The target is a lumazine-binding protein from Erysipelotrichaceae.

Target sequence: MKQFDAKIITELVDTYMQAVYNGDIETLQTIFYGDAAMYGYLNGYGVMATPQVFYDDINSKPTMKENGDDCQYVITHLQVEGNIASVCMQVEGFYGEATVIDMFHLMKIEGVWKITCKTFSQR

Starting nanobody, numbered sequentially along its chain: QVQLVESGGGLVQAGGSLRLSCAASGLTSNIIQVGWFRQAPGKEREFVAAIIRGDRTLYADSVKGRFTISRDNSKNTQYLQMNSLKPEDTAVYYCAALELTDEEVDTAEFYWGQGTQVTVSS

Backbone model:
């Protein structure tokens, strides 16, 4: 039974940010669709990737929690249409200094919301 | 329904201060985020400051340490105190609020004010 989908999606986004902050790959694996697309720009360089590449990158360096980074986000767009949704957010202080724009597309799959696409810009 | 009205903009010399106000009406308990964005001529609208989940504050790097966001719930008003203003802060400043709809939390709406001009002269 679906209720409060917009609230659930805001909670999912918060879970995403906390998991990234803590380097918690297991949690990220529960919220990403396994074949999700992760496409974007890192300082103007185009990246066409999967969630596994993102997890490997997180694991390649100290976590934001270990660094004591002051990383926060603001939602800039949220739309729910039945079993699909979109969320945009701006992240400040990513690994201490970067600004990230994240654009998510989500689907409710067998009653569970999953991120199926993340398009991003890190500057 | 929800209406946001900004005030407090104007012309100020570099190094000066302004305080923006955003008066809100029609608010519900389902407002989960309030904040400020700005748009300079020829540029995209950019994030400035917000009060986010858990009553935490967030600032864009370009304004951190100079701007302070606050809220007075008894007056349904949020404020942006802008200190040490620079010509680069010149923009139209927009108040924003994110509401999860109160009947069922199945959708969300962003509300935007009309904007207030801030001009910082050198």
């Amino acid at each position: 039974m679906k209720q409060f989908d917009a609230k659930i999606i805001t909670e999912l986004v918060d879970t995403y940010m906390q998991a990234v902050y803590n380097g918690d790959i297991e949690t990220l694996q529960t919220i990403f669709y396994g074949d999700a697309a992760m496409y974007g720009y890192l300082n103007g360089y185009g990246v066409m990737a999967t969630p596994q590449v993102f997890y490997d990158d997180i694991n390649s360096k100290p976590t934001m929690k270990e660094n004591g980074d002051d990383c926060q986000y603001v939602i800039t767009h949220l739309q729910v249409e039945g079993n699909i949704a979109s969320v945009c957010m701006q992240v400040e202080g990513f690994y201490g200094e970067a600004t990230v724009i994240d654009m998510f597309h989500l689907m409710k799959i067998e009653g569970v919301w999953k991120i199926t696409c993340k398009t991003f810009s890190q500057r | 329904q929800v209406q946001l009205v900004e005030s407090g903009g104007g012309l100020v010399q570099a190094g000066g201060s302004l305080r923006l106000s955003c008066a809100a009406s029609g608010l519900t308990s389902n407002i989960i985020q309030v904040g400020w964005f700005r748009q300079a001529p020829g540029k995209e609208r950019e994030f400035v400051a917000a009060i986010i989940r858990g009553d935490r504050t967030l600032y864009a790097d370009s304004v951190k340490g100079r701007f302070t966001i606050s809220r007075d719930n008894s007056k349904n008003t949020q404020y942006l105190q802008m200190n040490s203003l620079k010509p680069e802060d010149t923009a139209v400043y927009y108040c924003a609020a994110l509401e999860l709809t109160d009947e069922e939390v199945d959708t969300a709406e962003f509300y935007w004010g009309q904007g207030t001009q801030v001009t910082v002269s050198s």

All structures and changes in binding described here are predictions, not measurements.

Problem: Quick sanity check on the binder's leucine 100 to glycine: predicted gain, loss, or wash?

Solution: A large loss, so the starting design remains the template for further substitutions. Leu100, in CDR3, rests against Ala6, Lys7 and Thr10 on a target helix. With glycine, the binder cannot be placed reliably, which suggests that it needs a side chain covering this patch.

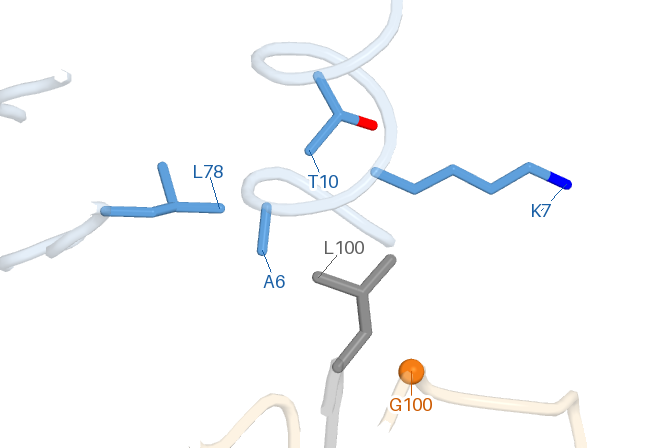
Leucine 100 to glycine, overlaid on the earlier pose near target Ala6, Lys7 and Thr10, with the old side chain gray, the new orange and the target blue. In every panel, a dashed line is a polar contact in that particular model; the discussion ignores those that don't recur across predictions.

Problem: Does threonine 107 to glutamate give this binder better predicted affinity than the template has?

Solution: No, about equal affinity, and the template stays. Either residue at this CDR3 position only grazes target Ala6, so the charge probably matters little. Binder Asp106 loses its hydrogen bond to the backbone of target Phe4 without evident cost.

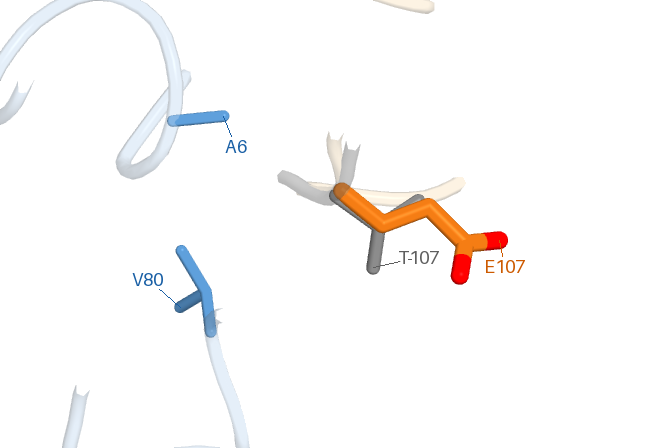
Threonine 107 to glutamate, with target Ala6 and Val80.

Problem: Is the target expected to be bound less tightly after leucine 58 to phenylalanine?

Solution: Yes, less tightly, and the substitution is dropped. Leu58, in CDR2, lies across target strand residues Gln72, Tyr73, Val74 and Glu92. Phenylalanine leaves the binding arrangement uncertain; its rigid ring may be too bulky here.

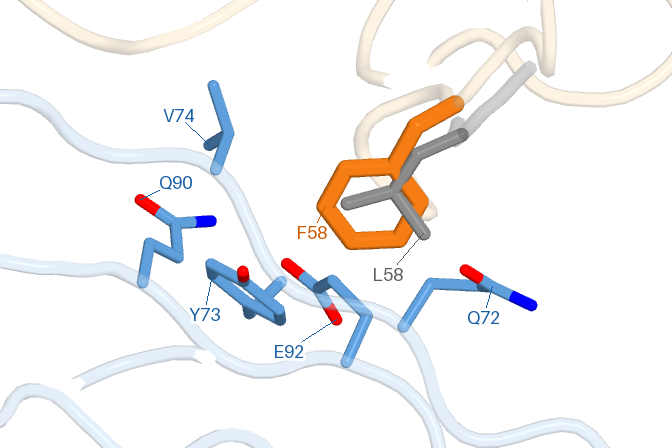
Leucine 58 to phenylalanine, with target Gln72, Tyr73, Val74 and Glu92.

Problem: What's the predicted binding verdict on leucine 100 to phenylalanine?

Solution: Favorable: stronger binding, and this design becomes the template. The ring meets the same target residues as leucine, Ala6, Lys7 and Thr10, and may cover their nonpolar parts more fully. Further along CDR3, Glu104 reaches target Lys2, while Val105 and Asp106 gain hydrogen bonds to the backbones of target Lys7 and Gln3, respectively. These gains seem to outweigh the contacts that binder Ile32 and Gln33 lose with target Thr10 and Val74.

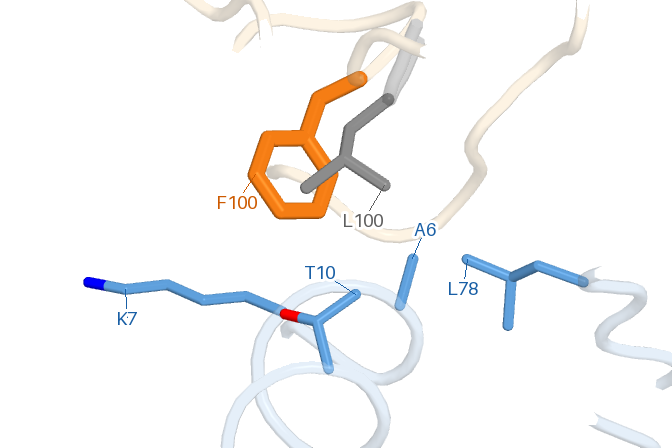
Leucine 100 to phenylalanine, with target Ala6, Lys7 and Thr10.

Problem: Quick sanity check on glutamate 104 to lysine: computed gain, loss, or wash?

Solution: A wash, leaving the template unchanged. Glu104 in CDR3 touches target Lys2, whereas lysine merely brushes target Gln3 and Phe4. Binder Asp106 also loses a backbone hydrogen bond with target Ala6. Tolerance of a reversed charge suggests that this side chain contributes little.

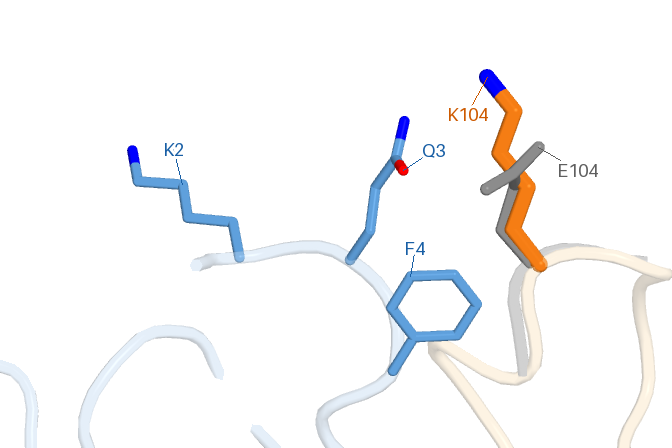
Glutamate 104 to lysine, with target Lys2, Gln3 and Phe4.

Problem: Does leucine 58 to glutamate give better modelled affinity than the template has?

Solution: No, poorer affinity, so leucine stays. Of leucine's target partners, glutamate keeps Gln72 but loses Tyr73, Val74 and Glu92. A carboxylate is probably a poor match for nonpolar Val74 and may be repelled by Glu92.

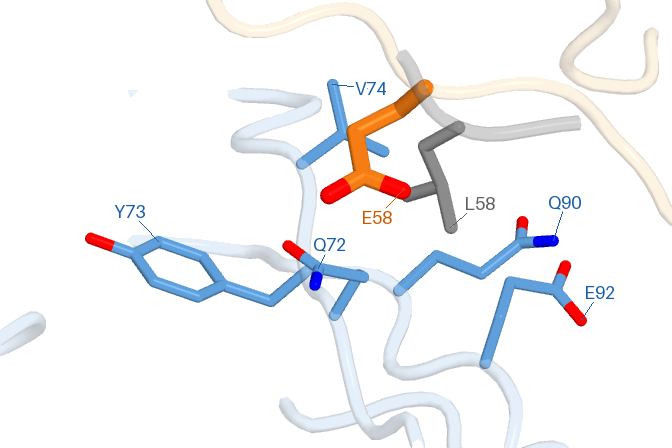
Leucine 58 to glutamate, with target Gln72, Tyr73, Val74 and Glu92.

Problem: Is the target predicted to be bound less tightly after alanine 108 to tryptophan?

Solution: Yes, much less tightly, and the template is kept. Ala108 in CDR3 makes only glancing contact with target Ala6 and Leu78, and tryptophan yields no dependable model of the complex. Light contact need not mean spare room: the large indole may crowd the target or distort the loop.

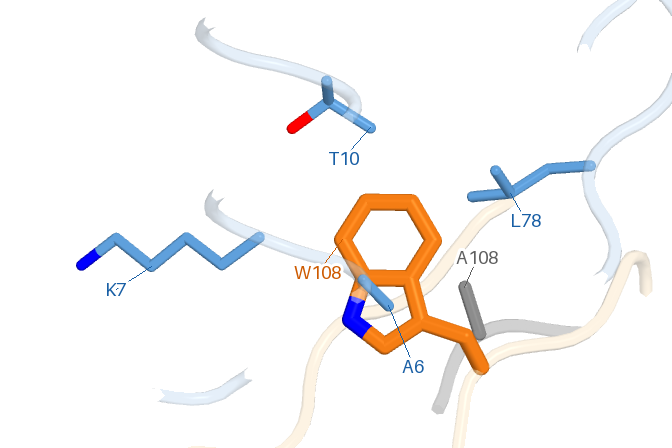
Alanine 108 to tryptophan, with target Ala6, Lys7, Thr10 and Leu78.

Problem: What's the computed binding verdict on arginine 53 to phenylalanine?

Solution: Unfavorable: weaker binding, so arginine stays. Neither the template's Arg53, in CDR2, nor phenylalanine touches the target consistently. Binder Arg56 even gains a salt bridge to target Asp14, and binder Asp106 a contact with target Gln3, so the contacts do not explain the loss. Arg53 does reach target Thr10 and Asp14 in the starting design, and a positive charge may suit that neighborhood.

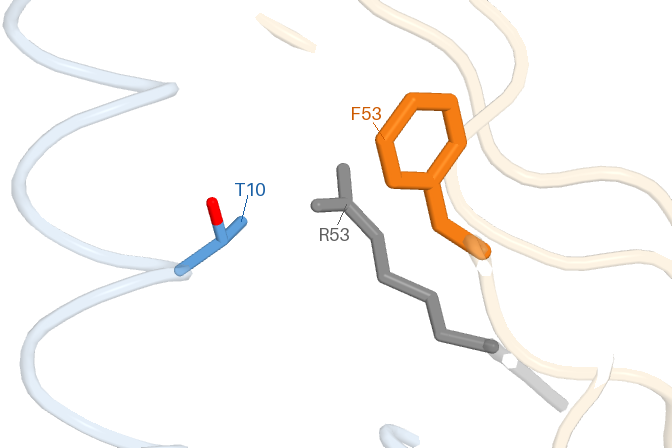
Arginine 53 to phenylalanine, with target Thr10.

Problem: Quick sanity check on valine 105 to glycine: expected gain, loss, or wash?

Solution: A gain, making this design the template. Val105 in CDR3 leans on target Phe4 and Lys7, and its backbone hydrogen-bonds to those of target Ala6 and Lys7. Glycine gives up the side-chain contacts but keeps these bonds. Binder Glu104 now touches target Phe4, though binder Asp106 loses its bond to the backbone of target Asp5. Glycine's flexibility may let the loop settle against the helix with less strain.

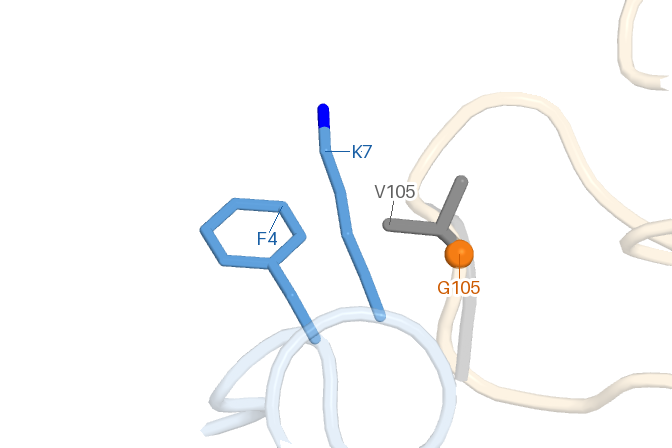
Valine 105 to glycine, with target Phe4 and Lys7.

Problem: Does glycine 105 to isoleucine give better predicted affinity than the template has?

Solution: No, poorer affinity, so glycine is retained. Isoleucine reaches target Phe4 but forfeits the backbone hydrogen bonds to target Ala6 and Lys7, and binder Asp106 loses its own to Ala6. Since glycine also outperforms valine, a close backbone approach seems more valuable here than a branched side chain.

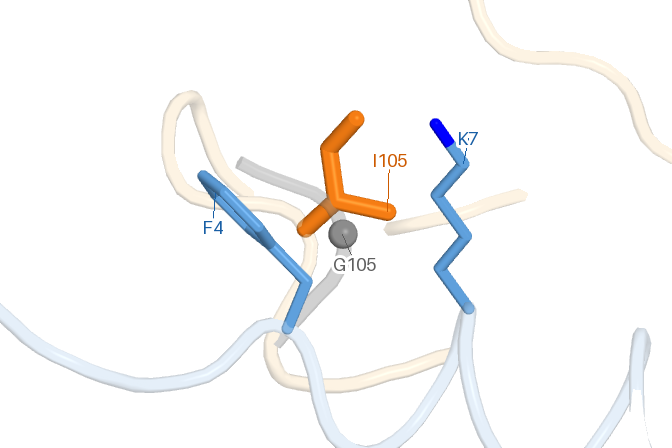
Glycine 105 to isoleucine, with target Phe4 and Lys7.

Problem: In the model, will the target be bound less tightly after phenylalanine 110 to serine?

Solution: Yes, far less tightly, and the template stands. Phe110 in CDR3 covers Ile75, Thr76 and His77 on a target strand. Serine makes no lasting contact, probably being too short and polar to replace the buried surface of a ring.

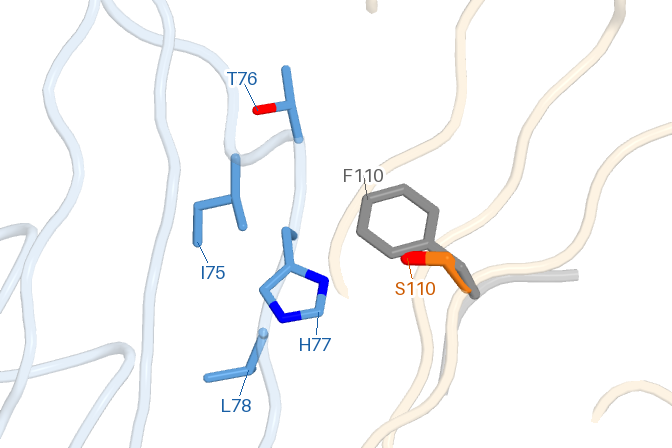
Phenylalanine 110 to serine, with target Ile75, Thr76 and His77.

Problem: What's the expected binding verdict on phenylalanine 110 to tyrosine?

Solution: Unfavorable: weaker binding, so phenylalanine stays. Tyrosine still touches target Thr76 and forms a hydrogen bond to the backbone of target Ile75, but it no longer nestles against Ile75 or His77. Accommodating the hydroxyl may shift the ring, costing more than the new bond returns.

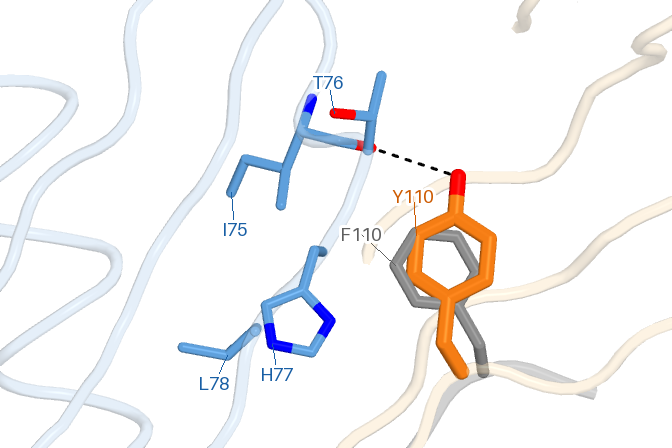
Phenylalanine 110 to tyrosine, with target Ile75, Thr76 and His77.

Problem: Quick sanity check on isoleucine 52 to leucine: modelled gain, loss, or wash?

Solution: A wash, and isoleucine remains. Ile52 in CDR2 touches target Gln72 and Val74, while leucine keeps only Val74. The nonpolar contact that both isomers provide may be the one that matters.

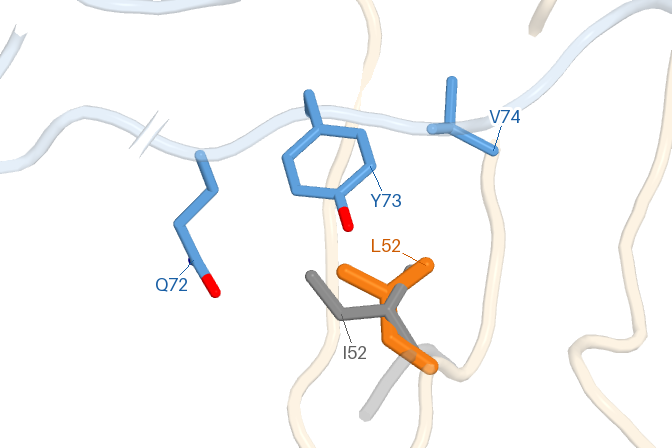
Isoleucine 52 to leucine, with target Gln72, Tyr73 and Val74.

Problem: Does glutamate 104 to aspartate give better computed affinity than the template has?

Solution: No, about equal affinity, so the template is unchanged. Aspartate keeps glutamate's contact with target Phe4 and adds a salt bridge to target Lys2. Exposed ion pairs compete with water and often yield little, which would also fit the tolerance of lysine here.

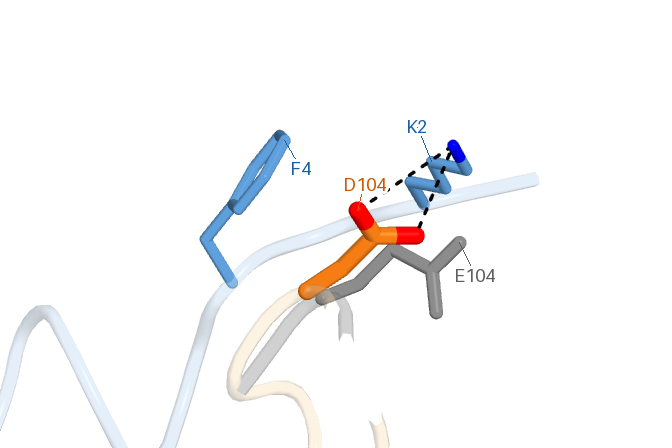
Glutamate 104 to aspartate, with target Lys2 and Phe4.

Problem: Is the target expected to be bound less tightly after phenylalanine 100 to aspartate?

Solution: Yes, much less tightly, and the ring stays. Aspartate touches target Lys7 but loses Ala6 and Thr10. Binder Gly105 loses its backbone bonds to target Ala6 and Lys7, and binder Glu104 leaves target Phe4, although binder Gln33 regains target Val74. Despite the nearby lysine, the site seems to need nonpolar bulk more than an opposite charge.

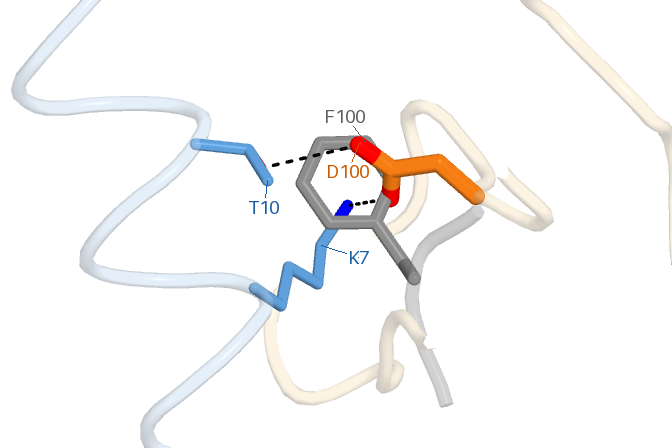
Phenylalanine 100 to aspartate, with the old binder overlaid on the new pose near target Lys7 and Thr10.

Problem: What's the predicted binding verdict on leucine 58 to valine?

Solution: Favorable: stronger binding, and this design becomes the template. Valine keeps target Gln72, Tyr73 and Glu92 but releases Val74, which binder Ala50 now meets. Binder Ile52 gains target Tyr73, and binder Ile32 takes over target Thr10 from Phe100. A compact, uncharged side chain may let CDR2 sit closer, consistent with the losses for phenylalanine and glutamate.

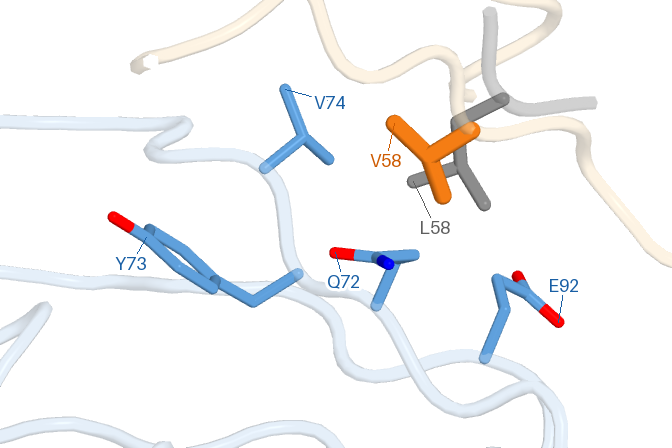
Leucine 58 to valine, with target Gln72, Tyr73, Val74 and Glu92.

Problem: Quick sanity check on leucine 98 to tyrosine: predicted gain, loss, or wash?

Solution: A large loss, so leucine stays. Leu98 in CDR3 rests on target Ile75. Tyrosine keeps that contact, reaches target Leu78 and hydrogen-bonds to target Thr10, which binder Phe100 also regains. However, binder Ile32 loses Thr10, and binder Ile52 loses target Tyr73 and Val74. The larger ring may prop the neighboring loops away from the target.

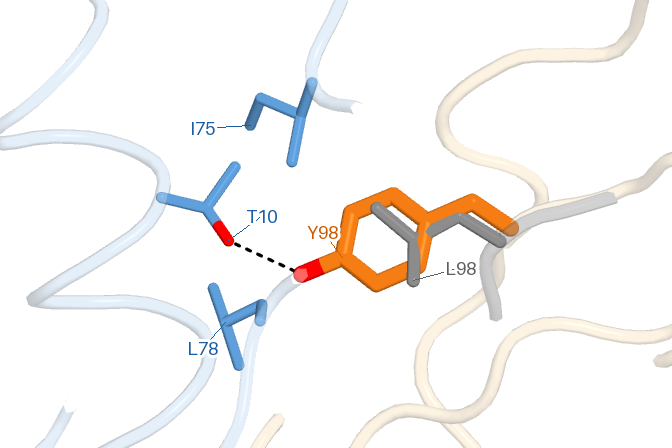
Leucine 98 to tyrosine, with target Thr10, Ile75 and Leu78.

Problem: Does phenylalanine 100 to serine give better modelled affinity than the template has?

Solution: No, far poorer affinity, and the template is kept. Serine trades the ring's contacts with target Ala6 and Lys7 for a hydrogen bond to the Lys7 backbone. Binder Gln33 and Ala108 gain target Val74 and Leu78, but the binder loses Arg53's salt bridge to target Asp14, Glu104's contact with target Phe4 and Gly105's backbone bond to target Ala6. As with glycine and aspartate, removing nonpolar bulk appears to unsettle the wider interface.

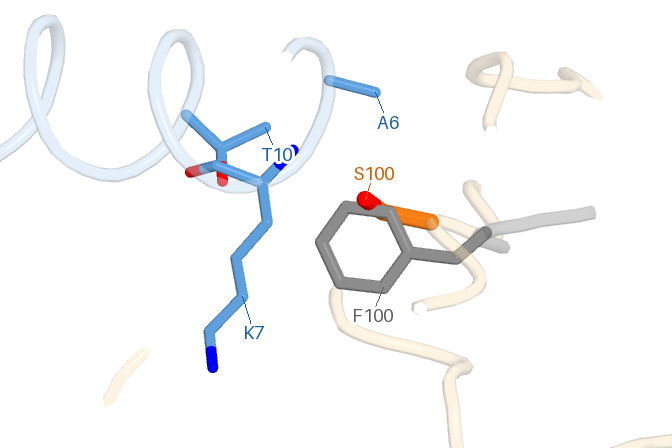
Phenylalanine 100 to serine, with target Ala6, Lys7 and Thr10.

The best design carries leucine 100 to phenylalanine, valine 105 to glycine and leucine 58 to valine. It is predicted to bind far better than the starting nanobody, with a confidently modelled interface.

Final sequence: QVQLVESGGGLVQAGGSLRLSCAASGLTSNIIQVGWFRQAPGKEREFVAAIIRGDRTVYADSVKGRFTISRDNSKNTQYLQMNSLKPEDTAVYYCAALEFTDEEGDTAEFYWGQGTQVTVSS

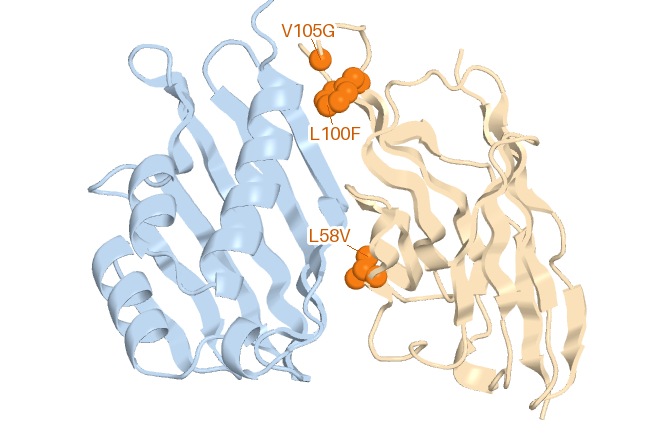
The whole final complex, with the target pale blue, the binder pale orange and side chains that differ from the start as orange spheres.

Around this target's N-terminal helix, the predictions favor a large nonpolar side chain at binder position 100, with phenylalanine the best tried, covering target Ala6 and Lys7. They also favor glycine at 105, whose backbone bonds to those same residues. Along the target's strands, they favor phenylalanine at 110 over Ile75, Thr76 and His77, leucine at 98 against Ile75, compact valine at 58, and isoleucine or leucine at 52 beside Val74.

In the final model, binder Arg53 and Arg56 pair with target Asp14, binder Lys64 with target Asp70, and binder Asp102, Glu104 and Asp106 with target Lys2. Of these binder positions, only 53 and 104 are tested: arginine is preferred to phenylalanine at 53, while 104, like 107, tolerates a change of charge.

The predictions argue against small or polar residues at 100 and 110, branched side chains at 105, glutamate at 58, and bulky rings at 58, 98 and 108. An added hydrogen bond or salt bridge is no assurance of a predicted gain, especially when it comes at the expense of close nonpolar contact.